# A nanobody against an aminopeptidase P family N-terminal domain

The target, an aminopeptidase P family N-terminal domain-containing protein from Hyphomicrobiales (possibly a single domain of it): MTQPPPFPPPFPVDEYCSRLAALRIIMAERQINLLIVDQFEHMVYFSGYRSTAATYQALLIPLDQQPVAVIRALDAPIFAEKSWFADHVAYADNENPIKVVTETIKARGF

The starting nanobody: QVQLQESGGGLVQAGGSLRLSCAASGSSISGDVVGWYRQAPGKQREFVAISGERRSVSAGSVKGRFTISRDNAKNTVYLQMNSLEPEDTAVYYCNVLDYRGAYWGQGTQVTVSA

Predicted complex (target, then binder):
């Protein structure tokens, strides 16, 4: 294809679905039921959301359920704009984000 | 390069079964990650089942009811759908992921009536 497309590039959802599929096959081979992704570059790779926060944020990627992010409340609007998936738990600056992660894992049955 | 054509969709009553097929052409699917996804109107596309060469993963919502399989000799991916529910109504898409990227079919409609 040497001509530019008449419309914008394909939706980013298709690319993120493929990235998750490859990840989930590896998770199944390693008997991993939940992956916690908290490095900025990896969060961008799996969600499209680039974190600039100094506080802890993470994606929770279960083997057989939809992913959910644990996001600083002040950054949640940016997450909602940039991420292909919508589900997230926001924490206030006076909350312990590690506790929010562990409570989210329990609440969602991960 | 890889072209995918889904078939086997249609109208079925709740509790019934369907088998979806996805014929691949242009390249072999051997060694690739293959999958089925679905999208209901107004909802995000969601993963249904994926398969590597040795392992498969089904979404929790369909686990035990839907089974992905593949026949590399026929270059075809299947989705066996049992105990169908109205909530399974969606367009179902076949997907193949190889080293060059992801390839998608055009989709096949599955409609489950009460």
């Amino acid at each position: 294809m040497t001509q530019p497309p008449p419309f914008p590039p394909p939706f980013p959802v298709d690319e993120y679905c493929s990235r998750l599929a490859a990840l989930r096959i590896i998770m199944a081979e390693r008997q991993i039921n939940l992956l916690i992704v908290d490095q900025f570059e990896h969060m961008v790779y799996f969600s499209g959301y680039r974190s600039t926060a100094a506080t802890y944020q993470a994606l929770l990627i279960p083997l057989d359920q939809q992913p959910v992010a644990v996001i600083r409340a002040l950054d949640a609007p940016i997450f909602a704009e940039k991420s292909w998936f919508a589900d997230h738990v926001a924490y206030a600056d006076n909350e312990n984000p590690i506790k929010v992660v562990t409570e989210t894992i329990k609440a969602r049955g991960f | 390069q890889v072209q995918l054509q889904e078939s086997g969709g249609g109208l079925v009553q709740a509790g019934g079964s369907l088998r979806l097929s996805c014929a691949a052409s242009g390249s072999s699917i051997s060694g690739d990650v293959v999958g089925w996804y679905r999208q209901a109107p107004g909802k995000q596309r969601e993963f249904v089942a994926i398969s590597g060469e040795r392992r498969s993963v089904s979404a929790g919502s369909v686990k035990g009811r839907f089974t992905i399989s593949r026949d590399n000799a026929k270059n075809t991916v299947y989705l066996q759908m049992n105990s169908l529910e109205p909530e399974d109504t969606a367009v179902y898409y076949c997907n193949v992921l190889d080293y060059r990227g992801a390839y998608w079919g055009q989709g096949t409609q599955v409609t489950v009536s009460a």

The site comprised a helical stretch of the target, from Asp14 to Glu29, and loops around Asp64 and Trp84. The nanobody met the helix with Val33 in CDR1, Ile50 and Arg55 in CDR2, and Leu97 in CDR3. Its framework also took part, with Phe47, Gly60 and Lys63 gathered around target Asp64. Residues are numbered sequentially along each chain, without an antibody numbering scheme. All structures and effects on binding described here were computed rather than measured.

## CDR3 and CDR1 along the target helix

Trial 1, Leu97Phe in CDR3, was expected to leave affinity about the same. Leucine had rested on target Ser18, and the larger ring also reached Cys17 and Ala21. However, binder Tyr37 lost its hydrogen bond to the backbone of target Cys17, and binder Ile50 lost its packing on target Arg24. Gains and losses may have cancelled, and the edit was not kept.

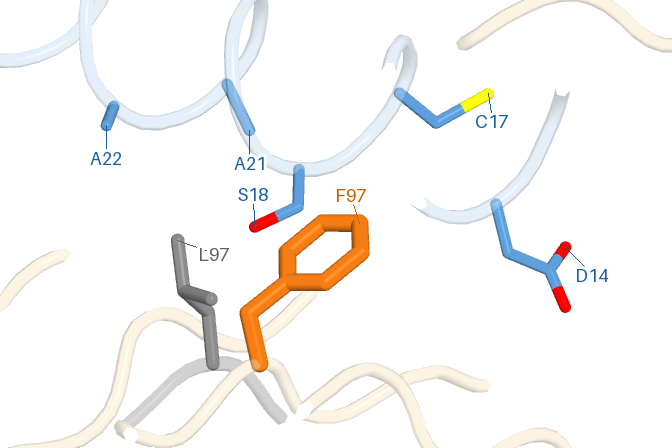
Leu97Phe near target Cys17, Ser18 and Ala21, with the old side chain in gray, the new one in orange and target residues in blue. In every panel, a dashed line is a polar contact in that particular model; the text goes by what most predictions agree on, which may be fewer bonds.

Trial 2 paired Ser58Glu in CDR2 with Leu97Tyr, with no real change in expected affinity. Tyrosine covered the same target residues as phenylalanine had, while binder position 58 only grazed target Asp64 with either side chain. Target Cys17 lost its hydrogen bond with binder Tyr37 and its packing with binder Trp104, perhaps offsetting the ring's wider reach. The starting sequence remained the best design so far.

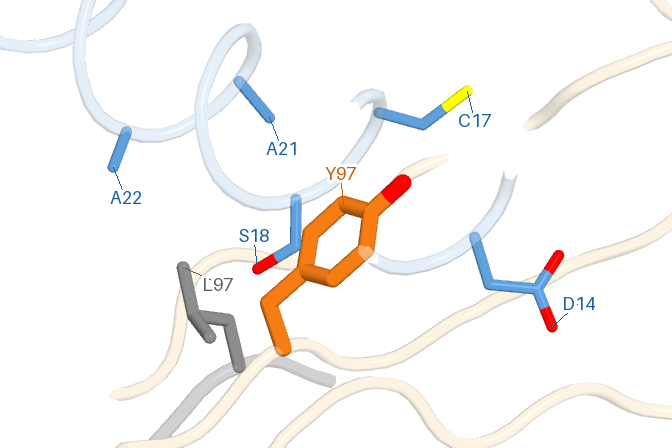
Leu97Tyr beside target Cys17, Ser18 and Ala21.

In trial 3, Val33Ile in CDR1 was expected to enhance affinity. Valine had lain against target Ile25, and isoleucine, longer by one carbon, held that contact while extending to Ala22. Covering more of this nonpolar patch probably outweighed the loss of the binder's Tyr37 hydrogen bond. Ile33 was carried forward.

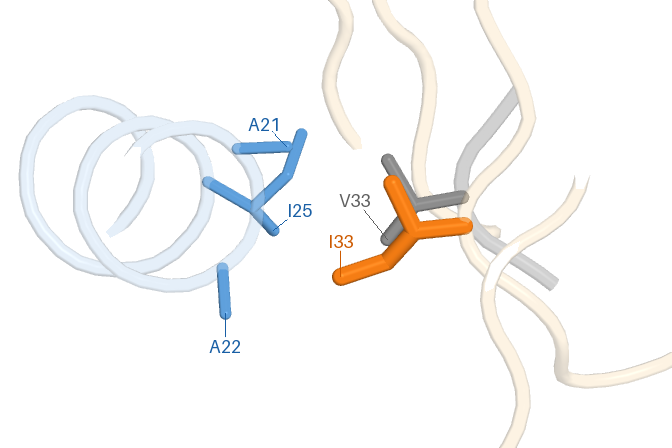
Val33Ile facing target Ala21, Ala22 and Ile25.

## CDR2 between the helix and the Asp64 loop

Trial 4 made the edit Val57Met, which was expected to reduce affinity sharply. Valine had sat against target Leu63, but the variant could not be placed reliably on the target, so its contacts were unknown. A long, flexible methionine may have fitted poorly where a compact, branched side chain had been. Val57 stayed.

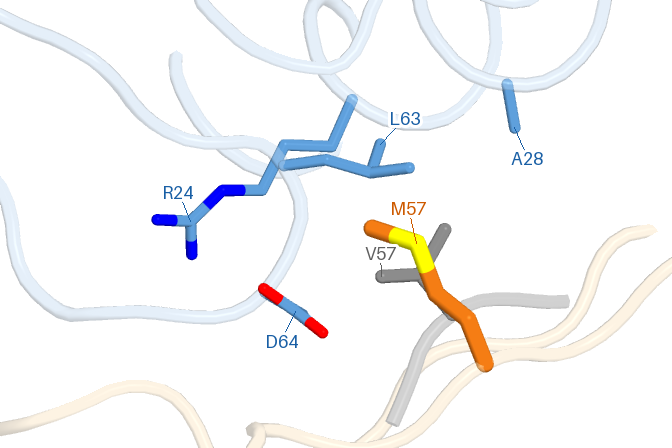
Val57Met among target Arg24, Ala28, Leu63 and Asp64.

Trial 5 combined Ser51Val with Arg54Thr, and predicted affinity hardly moved. Binder position 51 skimmed target Ile25 before and after, whereas threonine gave up the salt bridge that Arg54 had made with target Glu29. Packing on target Arg24 also passed from binder Ile50 to Val57. The salt bridge may have been worth little, as is common where water competes for the charges. Neither edit was kept.

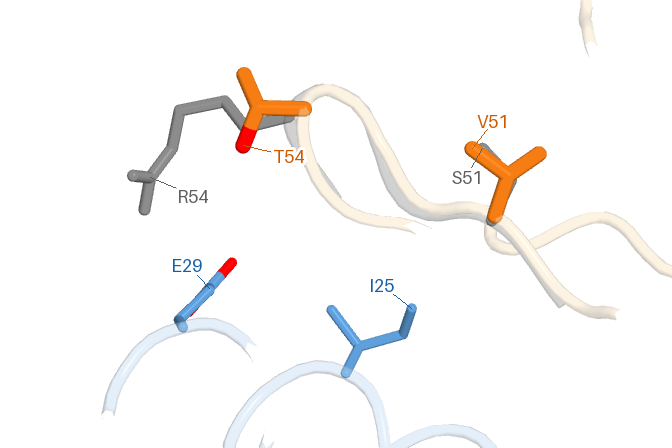
Ser51Val and Arg54Thr with target Ile25 and Glu29.

Ile50Leu and Arg55Trp, in trial 6, were expected to reduce affinity greatly. Binder Ile50 had packed against target Ala21, Arg24 and Ile25, and binder Arg55 against Ala28 and Glu29. No dependable model of the new complex emerged. Leucine's different branching or tryptophan's rigid bulk could have spoiled the fit, and both edits were dropped.

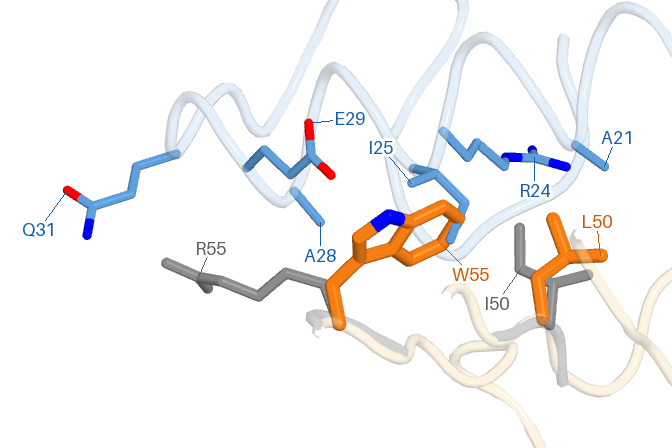
Ile50Leu and Arg55Trp, laid onto the earlier design's pose, near target Ala21, Arg24, Ile25, Ala28 and Glu29.

## Binder positions 97 and 33, opposite Ser18 and Ala22

Trial 7 repeated Leu97Phe, now alongside Ile33, and affinity was expected to stay about level. The ring again added target Cys17 and Ala21 to the Ser18 contact, and binder Ala102 met target Asp14. In exchange, binder Tyr37 came off target Cys17, and binder Gln44 lost its hydrogen bond to the backbone of target Trp84. This looked like another even trade, and Leu97 remained.

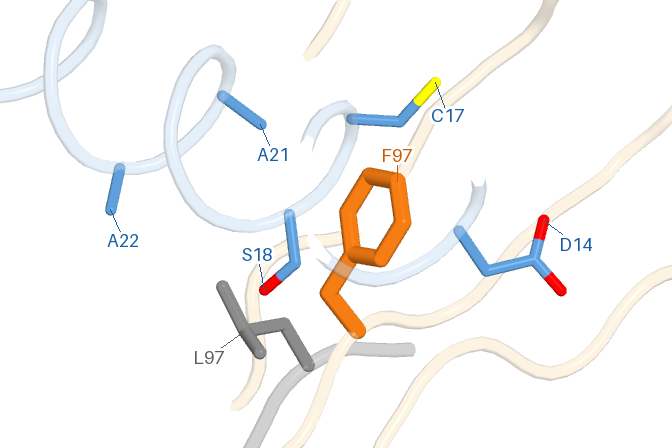
Leu97Phe with target Asp14, Cys17, Ser18, Ala21 and Ala22.

Trial 8 joined Ile33Pro to Leu97Phe and brought a large reduction in expected affinity. The old side chains had covered target Ser18, Ala22 and Ile25, but the variant's placement was too uncertain to interpret. Because Leu97Phe alone had been neutral in the same design, proline was the likely cause. It lacks a backbone amide hydrogen and restricts the chain's shape, so it may have distorted the end of CDR1. The pair was discarded.

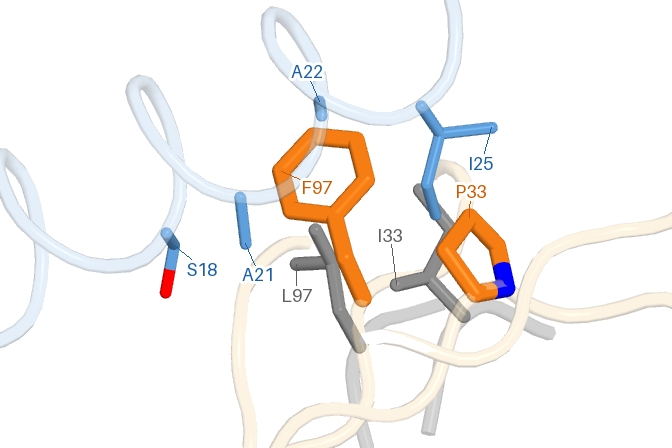
Ile33Pro and Leu97Phe opposite target Ser18, Ala21, Ala22 and Ile25.

## CDR2 around target Ile25, Glu29 and Gln65

In trial 9, Ile50Arg with Ser51Asn was expected to reduce affinity severely. Binder Ile50 had lain on target Ala21, Arg24 and Ile25, while Ser51 had scarcely reached the target. The variant had no trustworthy bound arrangement. A positive charge on a largely nonpolar patch beside target Arg24 was a plausible problem, although the asparagine could not be cleared. Neither edit survived.

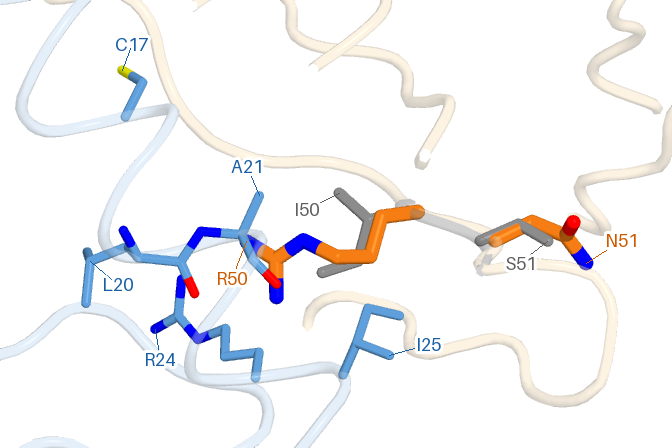
Ile50Arg and Ser51Asn, superimposed on the earlier design's pose, near target Ala21, Arg24 and Ile25.

Trial 10 introduced Arg55Trp and Ala59Ile, and expected affinity fell steeply. Binder Arg55 had rested on target Ala28 and Glu29, and binder Ala59 had brushed Asp64, but their replacements could not be located with confidence. Trp55 had now appeared in two large losses, which cast suspicion on its bulk without isolating it. The best design so far was unchanged.

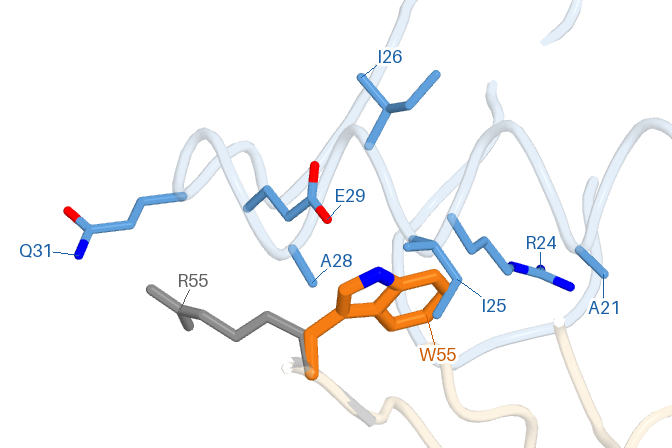
Arg55Trp, laid onto the earlier design's pose, beside target Ile25, Ala28, Glu29 and Gln31.

Trial 11 edited the same positions, with Arg55Thr and Ala59His, and was expected to enhance affinity. The much smaller threonine still packed on target Ala28 and Glu29, so those contacts did not require arginine's length or charge. Histidine lay against target Gln65, which alanine had not reached. Either edit could have supplied the gain, and both were carried forward.

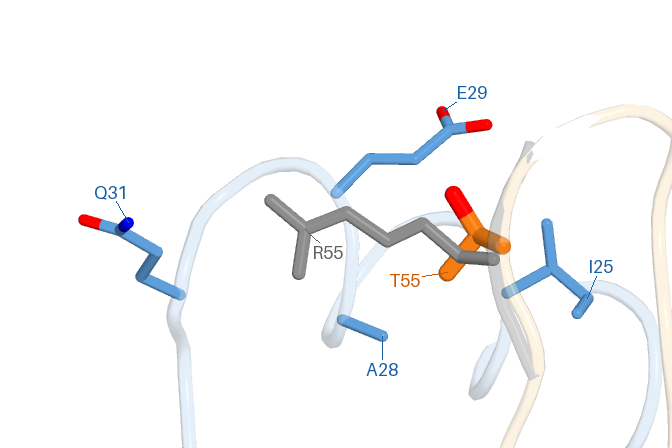
Arg55Thr next to target Ile25, Ala28 and Glu29.

Gly52His and Ser58Tyr followed in trial 12 and together enhanced predicted affinity. Glycine, having no side chain, had hardly met target Ile25, whereas the histidine ring packed against it. Tyr58, like serine, only grazed target Asp64. Elsewhere, binder Val57 gained contact with target Arg24, and binder Thr55 eased off Ala28. The contacts pointed toward His52, although it was not tested alone, and both edits entered the best design so far.

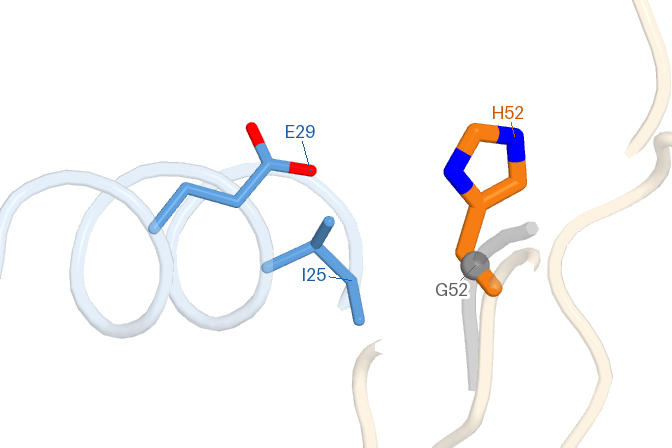
Gly52His with target Ile25 and Glu29.

Trial 13, Ser51Glu with Thr55Asn, was expected to reduce affinity. Binder position 51 stayed at the fringe of target Ile25. Binder Thr55 had by now only glancing contact with target Ile25, Ala28 and Glu29, and asparagine lost the touch on Ala28. These small differences did not explain the result. The edits were not retained.

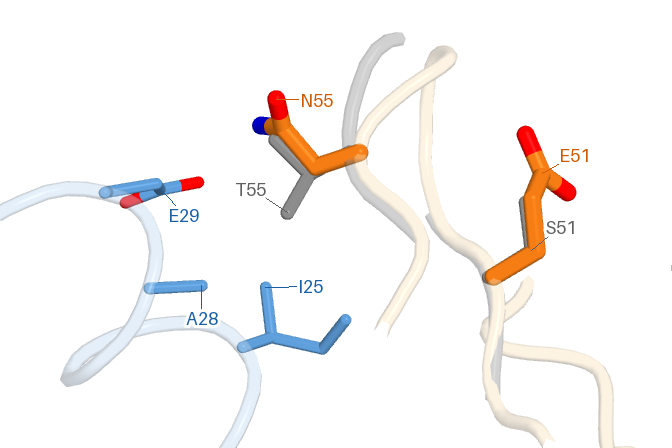
Ser51Glu and Thr55Asn near target Ile25, Ala28 and Glu29.

For Ile50Tyr with Thr55Asn, in trial 14, a large reduction in affinity was expected. Isoleucine had packed on target Ala21 and Ile25, while tyrosine met Ala21 and Arg24 instead. Binder Asn55 formed a hydrogen bond to target Glu29. Losing nonpolar contact with Ile25 may have cost more than that bond returned, though the edits were not separated. Ile50 and Thr55 stayed.

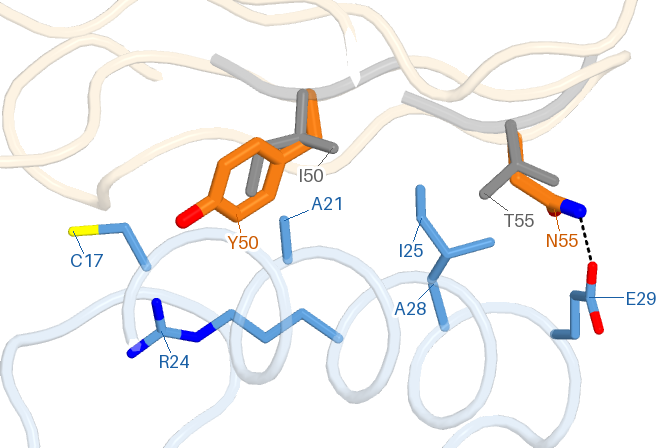
Ile50Tyr and Thr55Asn along target Ala21, Arg24, Ile25 and Glu29.

## The helix face from Ser18 to Glu29

Trial 15 combined Ile33Phe with Leu97Phe, a pairing expected to enhance affinity. In the best design so far, Ile33 had packed only on target Ala22, and phenylalanine spanned both Ala22 and Ile25. Binder Phe97 kept target Ser18 and added Ala21 and Ala22. Binder Thr55 also gained a hydrogen bond to target Glu29, and binder Val57 reached Ile25.

Small alanines leave room on a helix for broad rings to lie close, which may explain the fit. Leu97Phe had been neutral in earlier designs, so the gain could have come from Phe33, from the two rings together or from their altered surroundings. Both edits were kept.

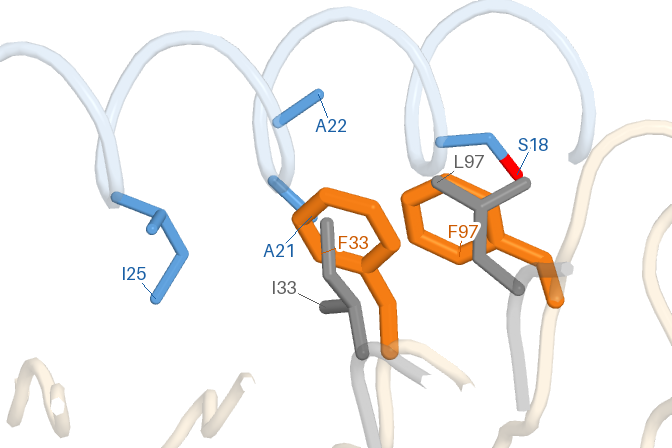
Ile33Phe and Leu97Phe across target Ser18, Ala21, Ala22 and Ile25.

In trial 16, Ile50Arg and Thr55Lys were expected to reduce affinity greatly. They replaced the isoleucine on target Ala21 and Ile25 and the threonine that touched Ile25 and hydrogen-bonded to Glu29. The variant yielded no reliable binding geometry. Long, charged side chains probably suited the surface around Ile25 poorly, even with an acidic residue nearby, and neither was adopted.

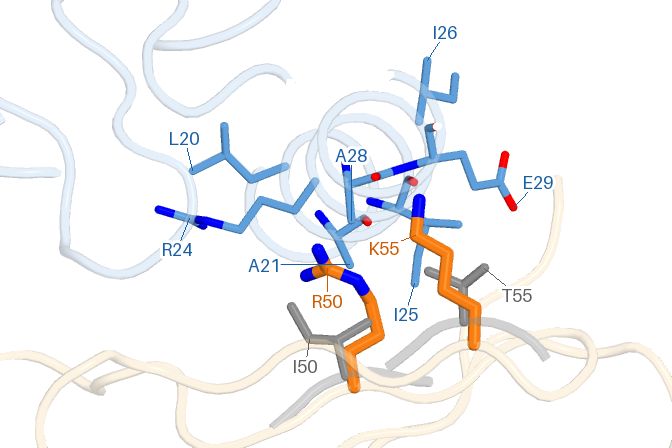
Ile50Arg and Thr55Lys, overlaid on the earlier design's pose, with target Ala21, Arg24, Ile25 and Glu29.

## The interface as a whole

The best design overall came from trial 15: QVQLQESGGGLVQAGGSLRLSCAASGSSISGDFVGWYRQAPGKQREFVAISHERTSVYHGSVKGRFTISRDNAKNTVYLQMNSLEPEDTAVYYCNVFDYRGAYWGQGTQVTVSA

Relative to the start, it carried Val33Phe, Gly52His, Arg55Thr, Ser58Tyr, Ala59His and Leu97Phe. Together these were expected to enhance affinity greatly, and the interface was modelled with confidence.

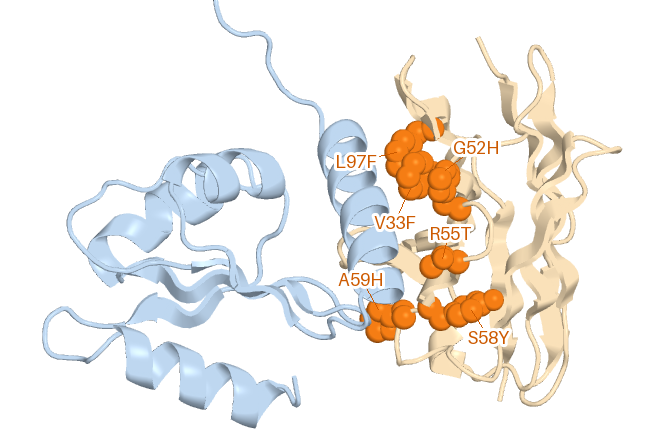
The whole final complex, with the target in pale blue, the binder in pale orange and side chains that differ from the start as orange spheres.

The predictions favored close coverage of the target's nonpolar helix face at Ala21, Ala22 and especially Ile25. On the binder, that meant a large hydrophobic side chain at 33, paired with phenylalanine at 97, and compact, branched residues at 50 and 57, namely isoleucine and valine. Histidine at 52 added packing on target Ile25, while a small, polar threonine at 55 reached both Ile25 and Glu29.

The favored design also kept its original framework. Binder Phe47 lay against target Arg24, Asp64 and Gln65 and made a backbone hydrogen bond to Gln66, which binder Glu46 also touched. Target Asp64 formed a backbone hydrogen bond with binder Gly60 and a salt bridge with Lys63. Binder Gln44 bonded to the backbone of target Trp84, and binder Trp104 covered Asp14 and Cys17.

The predictions disfavored methionine at binder position 57 and, by inference, proline at 33. They also went against every variant that replaced Ile50 or put tryptophan, lysine or asparagine at 55, although those edits always came with another. Extra contact alone did not ensure a predicted gain: the favored designs covered more of the helix while preserving the compact side chains already fitted against it.